Designing a nanobody against a Synechococcus DUF2808 protein

The starting design is a nanobody whose three CDR loops sit across strands and adjoining loops of a DUF2808 domain-containing protein from Synechococcus sp. Every structure and binding outcome here is computed rather than measured.

Target: MNVFRYMMIALLSLGLFPQPSFSKNLLPNIQEAYANPNSTGTVFSNYYILINIGHGNIEALSMTIPKKLGVINGISVIDEAGNKVEMSYTIDNYLVRLSFDKPVHQENLKIVLKSVKDSNINARSWFFYLSAKLRGESDFIPFGTARINTYD

Starting nanobody: QVQLQESGGGLVQAGGSLRLSCAASGGTSDLYGMAWFRQAPGKAREFAAGILLIPGYTDYEDSVKGRFTISRDNAKNTMYLQMNSLKPEDTAVYYCAAALDYDGGGMPDSSVYDYWGKGTQVTVSS

Here is the predicted structure of the unmutated complex.
């Protein structure tokens, strides 16, 4: 078998298929973000940020947190079934770092800010800027902005 | 107190490039973000580009996307705006702004920024 068949195969493989962008499929993306309860007032709320991990092997997440939000009962991560995902976190000024010593096998995670005290009496939007560090990489890479609304 | 000094403005032909610099000094260890705003004659000041210092988020006004690039040199406490493919519509005074305390607002919101420079003129001739 034969030179002609090799030439045809070579020609067909040249300029073959547009490839989808793979690099962005390794980063998480934000699916949803909300407060529950979402009303302004004196009642503490939990703030939830749902992310799809994709196929990346995440080592850590970082998130900005507004200084005016009081997160009283800490931060947890849960899966779709409500089970806790093992992680540790630090808060330094406005920056939260979540660290995952073990590989994260879940496709979806929910970041939970527990017992948030919102001292604002008016409805507003709260912005949270998220970045991820993939295992084997040196840098945190931004992947999205969560917006959480409160209502009168 | 944070002090901001812009430089790099000037006169340039349409299609040309400029690089603006904003040097930050005094109490800069807690800066959370920096931005460029611009004000054309007779118009309100508008957001052009912003950068968060951690984790390095950037944002751009739609009219400058793909033409302007914001960056920062952490060692020099200096923010840059590389402006390419300049148009006469880009003619404005460009202001550097810096945010010390994050209050949960978005980058294009001027009320997020605690400190402002005096501005540098960019003029794009046709």
């Amino acid at each position: 078998m034969n030179v002609f068949r090799y030439m045809m195969i070579a020609l067909l493989s040249l300029g073959l298929f547009p490839q989808p962008s793979f690099s962005k499929n390794l980063l998480p993306n934000i699916q949803e973000a909300y407060a529950n309860p979402n009303s302004t007032g004196t009642v503490f709320s939990n703030y939830y940020i749902l992310i799809n991990i994709g196929h990346g092997n995440i080592e850590a997440l970082s998130m900005t947190i507004p200084k005016k939000l009081g997160v009283i009962n800490g931060i947890s991560v849960i899966d779709e079934a409500g089970n806790k995902v093992e992680m540790s976190y630090t808060i330094d000024n406005y920056l939260v770092r979540l660290s995952f010593d073990k590989p994260v096998h879940q496709e979806n995670l929910k970041i939970v800010l527990k017992s948030v005290k919102d001292s604002n009496i008016n409805a507003r939007s709260w912005f949270f800027y998220l970045s991820a560090k993939l295992r084997g990489e040196s840098d945190f890479i931004p992947f999205g902005t969560a917006r959480i609304n409160t209502y009168d | 107190q944070v002090q901001l000094q812009e430089s790099g403005g000037g006169l340039v032909q349409a299609g040309g490039s400029l690089r603006l610099s904003c040097a930050a000094s005094g109490g800069t260890s807690d800066l959370y973000g920096m931005a460029w705003f611009r004000q054309a004659p007779g118009k309100a000041r508008e957001f052009a580009a912003g950068i968060l210092l951690i984790p390095g988020y950037t944002d751009y006004e739609d009219s400058v996307k793909g033409r302007f690039t914001i960056s920062r040199d952490n060692a020099k406490n200096t923010m840059y705006l590389q402006m390419n493919s300049l148009k006469p519509e880009d003619t404005a005074v460009y202001y550097c702004a810096a945010a010390l305390d994050y209050d949960g607002g978005g980058m294009p919101d001027s009320s997020v920024y605690d400190y402002w420079g005096k501005g540098t003129q960019v003029t794009v001739s046709s």

Residues are numbered sequentially along each chain, not by an antibody scheme. CDR1 touches target Y94, CDR2 reaches from target L95 to Y129 and P142, and CDR3 meets target K67, R124, F127 and Y129. Each trial mutates the reference, meaning the best design so far, and is compared with it.

1. Problem: Binder Y102 in CDR3 lies against target T64, I65, P66, Y94 and Y129, and hydrogen-bonds to the backbone of K67 and F127. What does Y102V do? Solution: Predicted binding is much weaker, and the reference stays. The variant cannot be placed reliably, perhaps because valine offers neither the broad ring nor the hydroxyl of tyrosine.

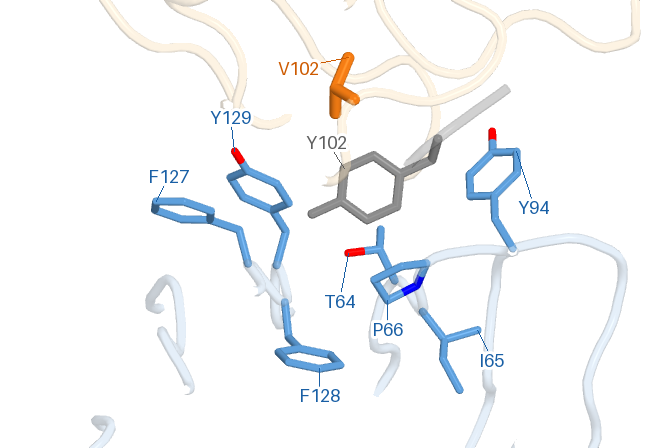
Y102V is overlaid on the earlier pose near target T64, Y94 and Y129, with the old side chain gray, the new one orange and target residues blue. Each close-up shows one of several predicted models, with close polar atoms joined by dashes; the text follows the consensus of the predictions, so the two can differ.

2. Problem: Binder G33 in CDR1 has no steady contact. Y57 in CDR2 rests on target Y129, L130, P142 and G144, and hydrogen-bonds to the backbone there. How does G33A+Y57F fare? Solution: Predicted binding is stronger, and this becomes the reference. F57 keeps Y129, L130 and P142 without the hydrogen bonds, while A33 still has no steady partner. Binder I54 gains target Y94, and Y102 bonds to target T64. A plain ring seems sufficient at 57, although either mutation could explain the gain.

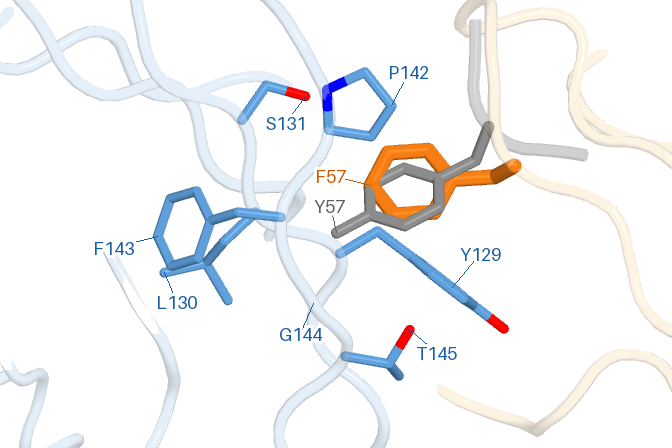
Y57F is shown with target Y129, L130, P142 and G144.

3. Problem: Binder I54 in CDR2 touches target Y94 and L95. What follows from I54V? Solution: Predicted binding is weaker, so isoleucine stays. V54 holds L95 but loses Y94, while binder F57 picks up target G144. Valine, one carbon smaller, probably cannot span both hydrophobic neighbors.

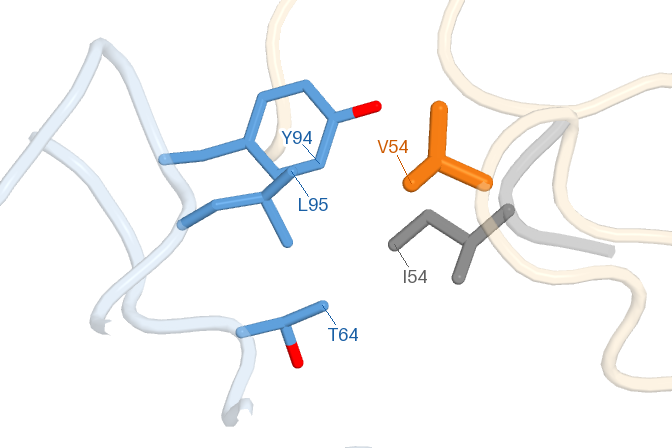
I54V is shown beside target T64, Y94 and L95.

4. Problem: Binder L52 in CDR2 leans on target Y129, and Y102 adds hydrogen bonds with target T64 and the F127 backbone to its ring contacts. What about L52Y+Y102M? Solution: The pair gives much weaker predicted binding and is dropped. No dependable pose emerges. Methionine lacks the hydroxyl, and tyrosine at 52 may crowd Y129, but the two effects cannot be separated.

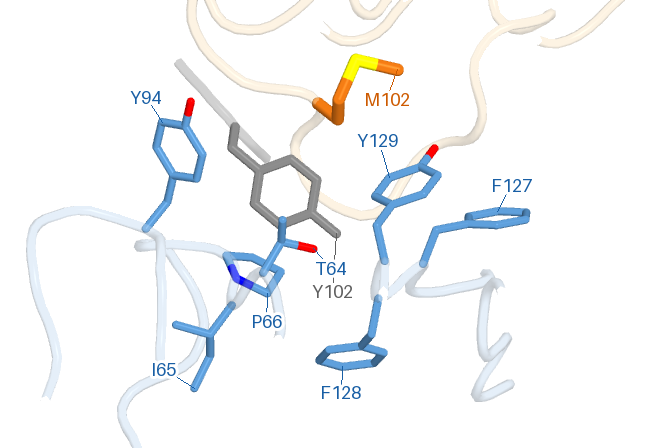
Y102M is overlaid on the earlier pose among target T64, Y94, F127 and Y129.

5. Problem: Binder I54 spans target Y94 and L95, while neighboring P55 only grazes target P142. Where does I54L+P55A lead? Solution: It leads to weaker predicted binding, and the reference stands. L54 keeps only Y94, A55 brushes target T64, L95, S131 and P142, and binder F57 trades target L130 for G144. Altered branching at 54 or lost proline rigidity could be responsible.

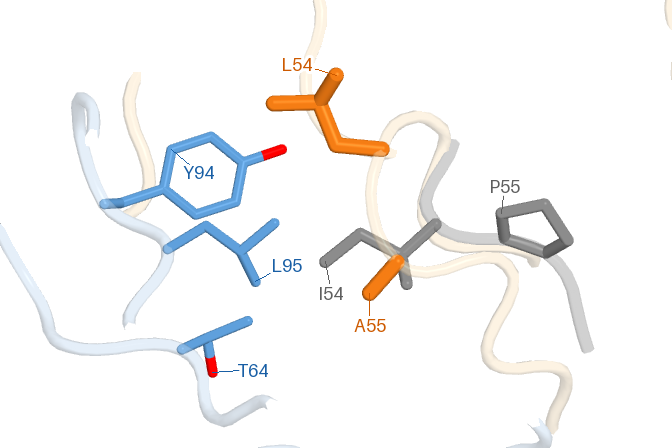
I54L+P55A is shown with target T64, Y94 and L95.

6. Problem: Binder Y102 still contacts target T64, I65, P66, Y94 and Y129, and bonds to T64 and the F127 backbone. What happens with Y102T? Solution: Predicted binding is much stronger, making this the reference. The pose shifts, and T102 hydrogen-bonds to Y129. Binder Y32 leaves Y94 for T64 and a bond to the I65 backbone, and the backbone of binder D30 bonds to target K67. Binder I54 loses target L95, and D103 loses its backbone bond to target R124. Since similarly sized valine fared poorly, threonine probably helps by keeping a hydroxyl while making room for CDR1.

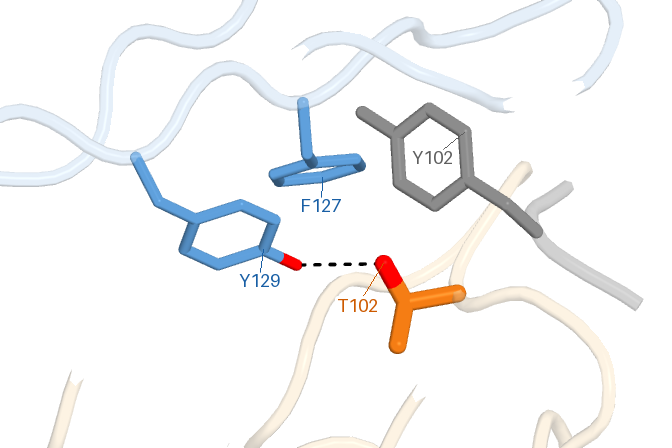
Y102T is shown near target F127 and Y129, with the old binder overlaid on the new pose.

7. Problem: Binder L100 in CDR3 hydrogen-bonds through its backbone to target K67. What does L100D change? Solution: Predicted binding is about the same, and leucine is retained. D100 makes the same bond and forms no salt bridge with the lysine, suggesting that the main chain does the work here.

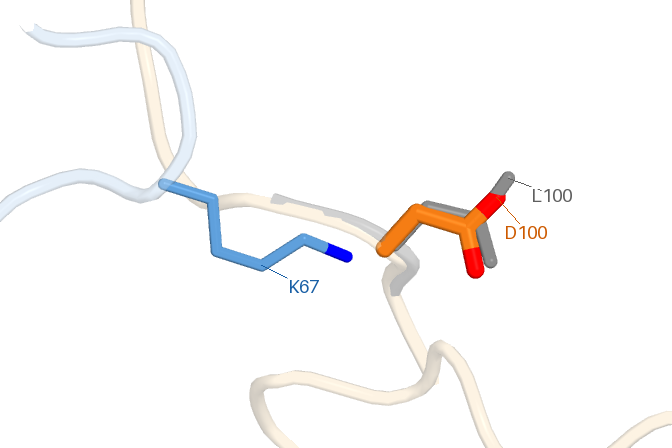
L100D is shown beside target K67.

8. Problem: Binder T58 in CDR2 skims target P142, and G104 in CDR3 bonds backbone to backbone with target S125. How does T58A+G104Y turn out? Solution: Predicted binding is much weaker, and neither mutation is kept. A58 has no steady contact, and Y104 loses the bond, only brushing target S125 and F127. The bulky ring may keep the backbones apart, though T58A could contribute.

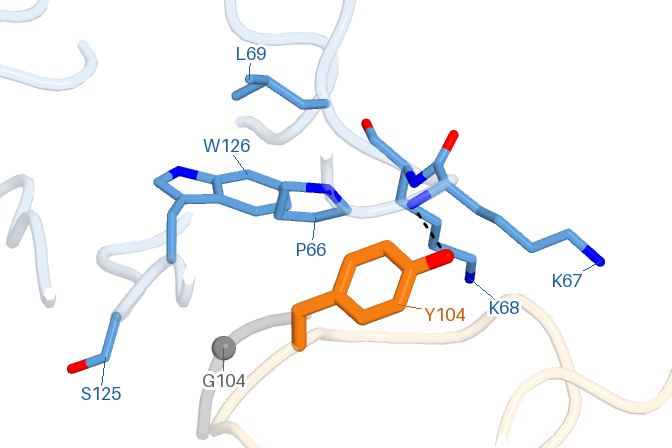
G104Y is shown near target K68, S125 and W126, with the old binder overlaid on the new pose.

9. Problem: Binder G104 pairs with the target S125 backbone, while G106 lightly touches target F127 and Y129. What comes of G104Q+G106P? Solution: The reference stays, because predicted binding is much weaker. The variant has no trustworthy placement. Glycine allows backbone angles that other residues resist, so either mutation might distort CDR3.

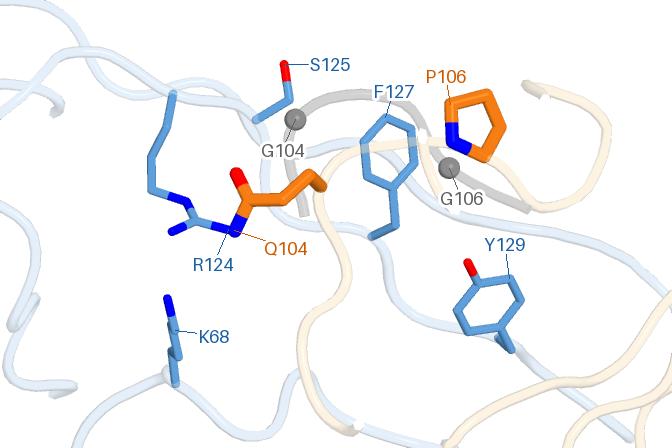
G104Q+G106P is shown with target R124, S125, F127 and Y129.

10. Problem: Binder G104 has that same backbone bond to target S125. What does G104Q do alone? Solution: It too gives much weaker predicted binding and is discarded. The pose is again uncertain, so this mutation does harm without the proline. Together with the tyrosine variant, it suggests that the close approach to S125 needs glycine.

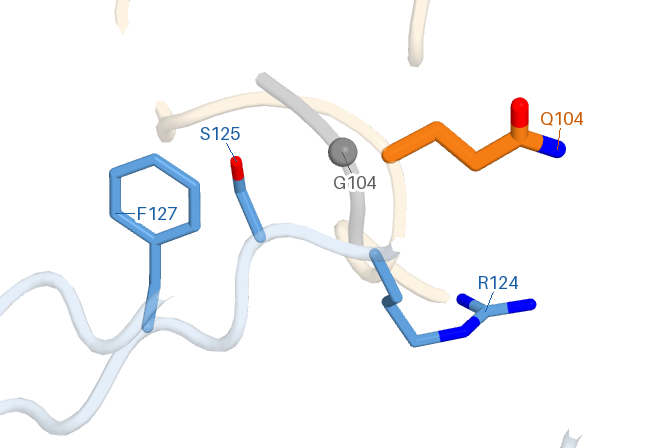
G104Q is overlaid on the earlier pose beside target R124, S125 and F127.

11. Problem: Binder G106 makes only glancing contact with target F127 and Y129. What is the effect of G106N? Solution: Predicted binding is much weaker, so glycine remains. With no reliable pose, contacts cannot explain the loss. The loop may depend on glycine's small size or flexibility here.

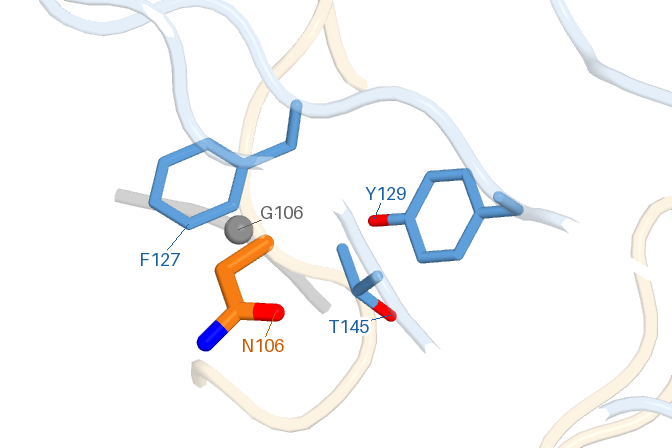
G106N is shown with target F127, Y129 and T145.

12. Problem: Binder P55 now rests against target L95. How does P55D fare? Solution: Stronger predicted binding makes this the reference. D55 keeps L95 and adds a hydrogen bond to target T64, while binder Y32 regains target Y94 and I54 regains L95. The carboxylate can accept a bond from the threonine hydroxyl, which proline's ring cannot, and this probably helps seat CDR2.

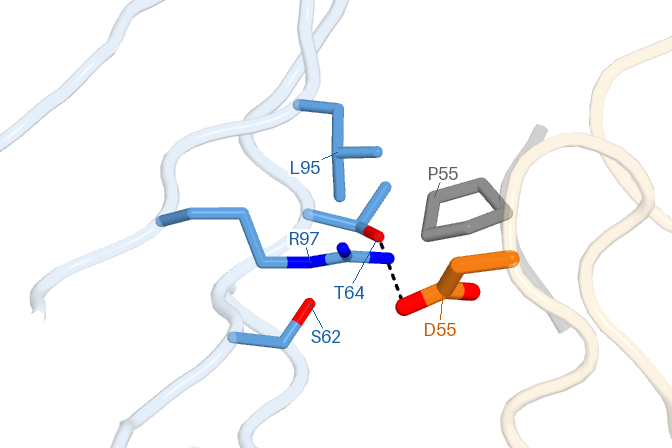
P55D is shown near target S62, T64, L95 and R97, with the old binder overlaid on the new pose.

13. Problem: Binder G106 still just grazes target F127 and Y129. What about G106V? Solution: Predicted binding is much weaker, and the mutation is dropped. V106 settles against F127, and binder D55, D101 and D103 gain contacts with target S62, K67 and K68, respectively. However, D103 leaves target W126, and G104 loses its bond to target S125. The added contacts apparently cannot repay a disturbed CDR3 backbone.

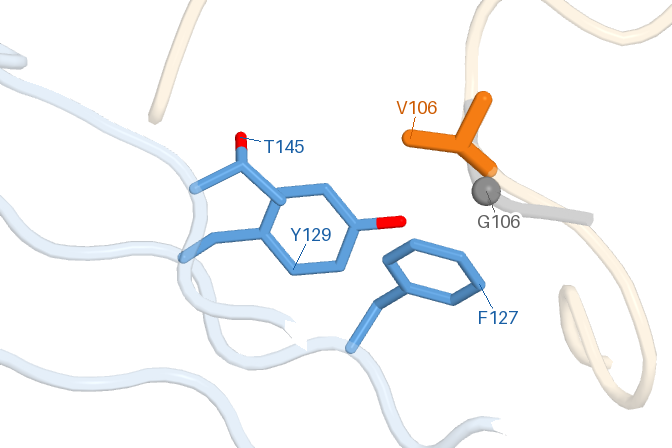
G106V is shown beside target F127, Y129 and T145.

14. Problem: Binder D30 in CDR1 bonds through its backbone to target K67, and I54 nestles against target T64, Y94 and L95. What follows from D30Y+I54S? Solution: The pair yields weaker predicted binding, leaving the reference in place. Y30 keeps the backbone bond, while S54 exchanges its nonpolar contacts for a hydrogen bond to T64. Binder D55 gains target S62, and D101 gains contact with K67 as Y32 loses it. Lost hydrophobic contact at 54 is the likelier cause, though it is not isolated.

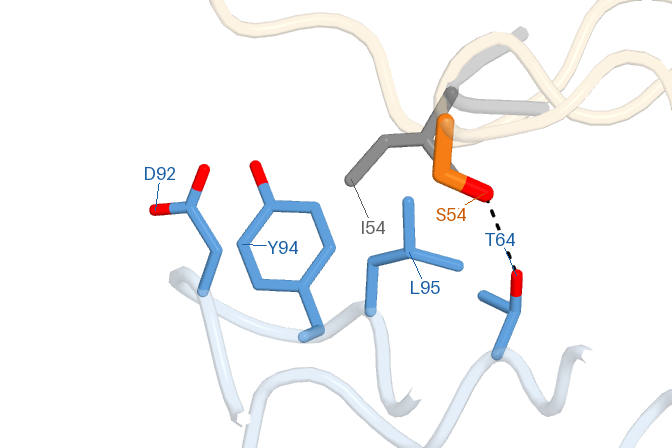
I54S is shown with target T64, D92, Y94 and L95.

15. Problem: Binder T102 hydrogen-bonds to target Y129. What does T102I do? Solution: Predicted binding becomes much weaker, so threonine stays. I102 touches Y129 without the bond, and binder Y32 loses its own contact with Y129. Isoleucine branches like threonine but is nonpolar, which again points to the hydroxyl.

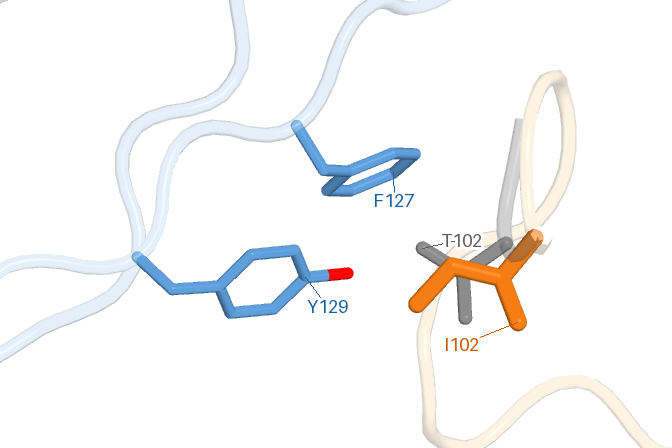
T102I is shown beside target F127 and Y129.

16. Problem: Binder L31 in CDR1 is at the fringe of target Y94. What does L31I change? Solution: Predicted binding is essentially unchanged, and the reference is kept. I31 makes the same faint contact, probably too peripheral for branching to matter.

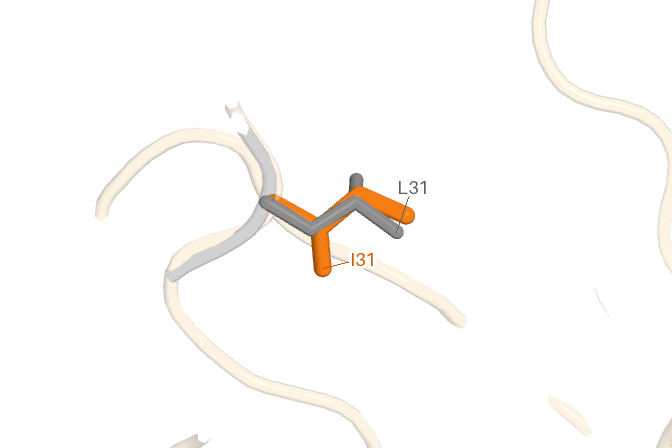
L31I is shown with no target residue close enough to draw.

17. Problem: Binder Y32 contacts target T64, K67, Y94 and Y129 and bonds to the I65 backbone, while the backbone of L100 bonds to K67. How does Y32W+L100E turn out? Solution: Predicted binding is weaker, and both mutations are set aside. E100 preserves its bond. W32 lies against T64, I65, K67 and Y94, but loses Y129 and the bond to I65. Since an acid at 100 was tolerated earlier, suspicion falls on tryptophan, without proof.

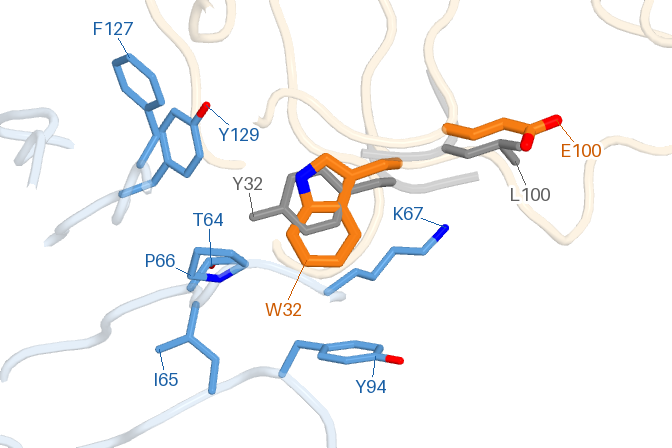
Y32W+L100E is shown with target T64, I65, K67, Y94 and Y129.

18. Problem: Binder D55 hydrogen-bonds to target T64 and touches L95. What happens with D55Y? Solution: Much weaker predicted binding leaves aspartate in place. No convincing pose is found. The large ring probably fits poorly where the short acid reaches T64.

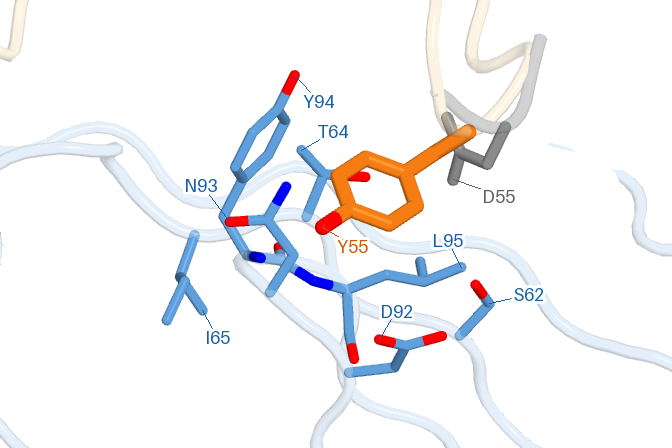
D55Y is overlaid on the earlier pose near target S62, T64, Y94 and L95.

The best design overall carries G33A+P55D+Y57F+Y102T. Its predicted binding is much stronger than that of the starting design, and its interface is modelled with confidence.

Final nanobody: QVQLQESGGGLVQAGGSLRLSCAASGGTSDLYAMAWFRQAPGKAREFAAGILLIDGFTDYEDSVKGRFTISRDNAKNTMYLQMNSLKPEDTAVYYCAAALDTDGGGMPDSSVYDYWGKGTQVTVSS

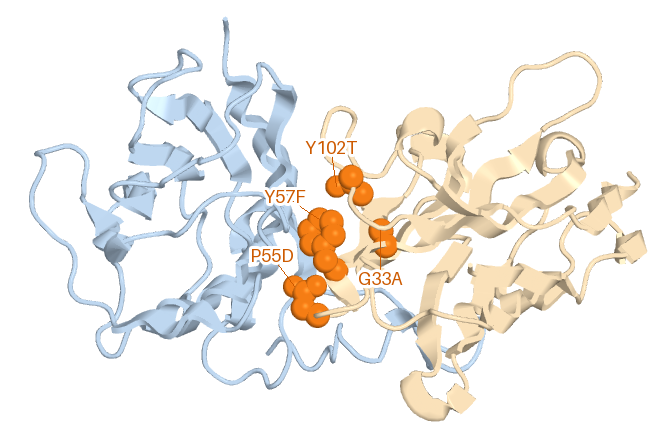
The final complex shows the target in pale blue and the binder in pale orange, with side chains that differ from the start as orange spheres.

What does this target want from a binder? The predictions favor a largely hydrophobic CDR2, with L52 against target T64 and Y129, isoleucine at 54 spanning target Y94 and L95, and an aromatic ring at 57 over target Y129, L130, P142 and G144. They also favor well-placed polar groups: tyrosine at 32 for the target I65 backbone, aspartate at 55 for T64, and a small hydroxyl-bearing residue at 102 for Y129.

In CDR3, binder D101 and D103 form modelled salt bridges with target K68 and R124, and M107 contacts Y129, although no trial tests these three. The predictions favor keeping glycine at 104 and 106, probably to preserve the backbone pairing with target S125, while positions 31 and 100 appear more tolerant. They disfavor a purely nonpolar side chain at 102, a large ring at 55 and a smaller residue at 54.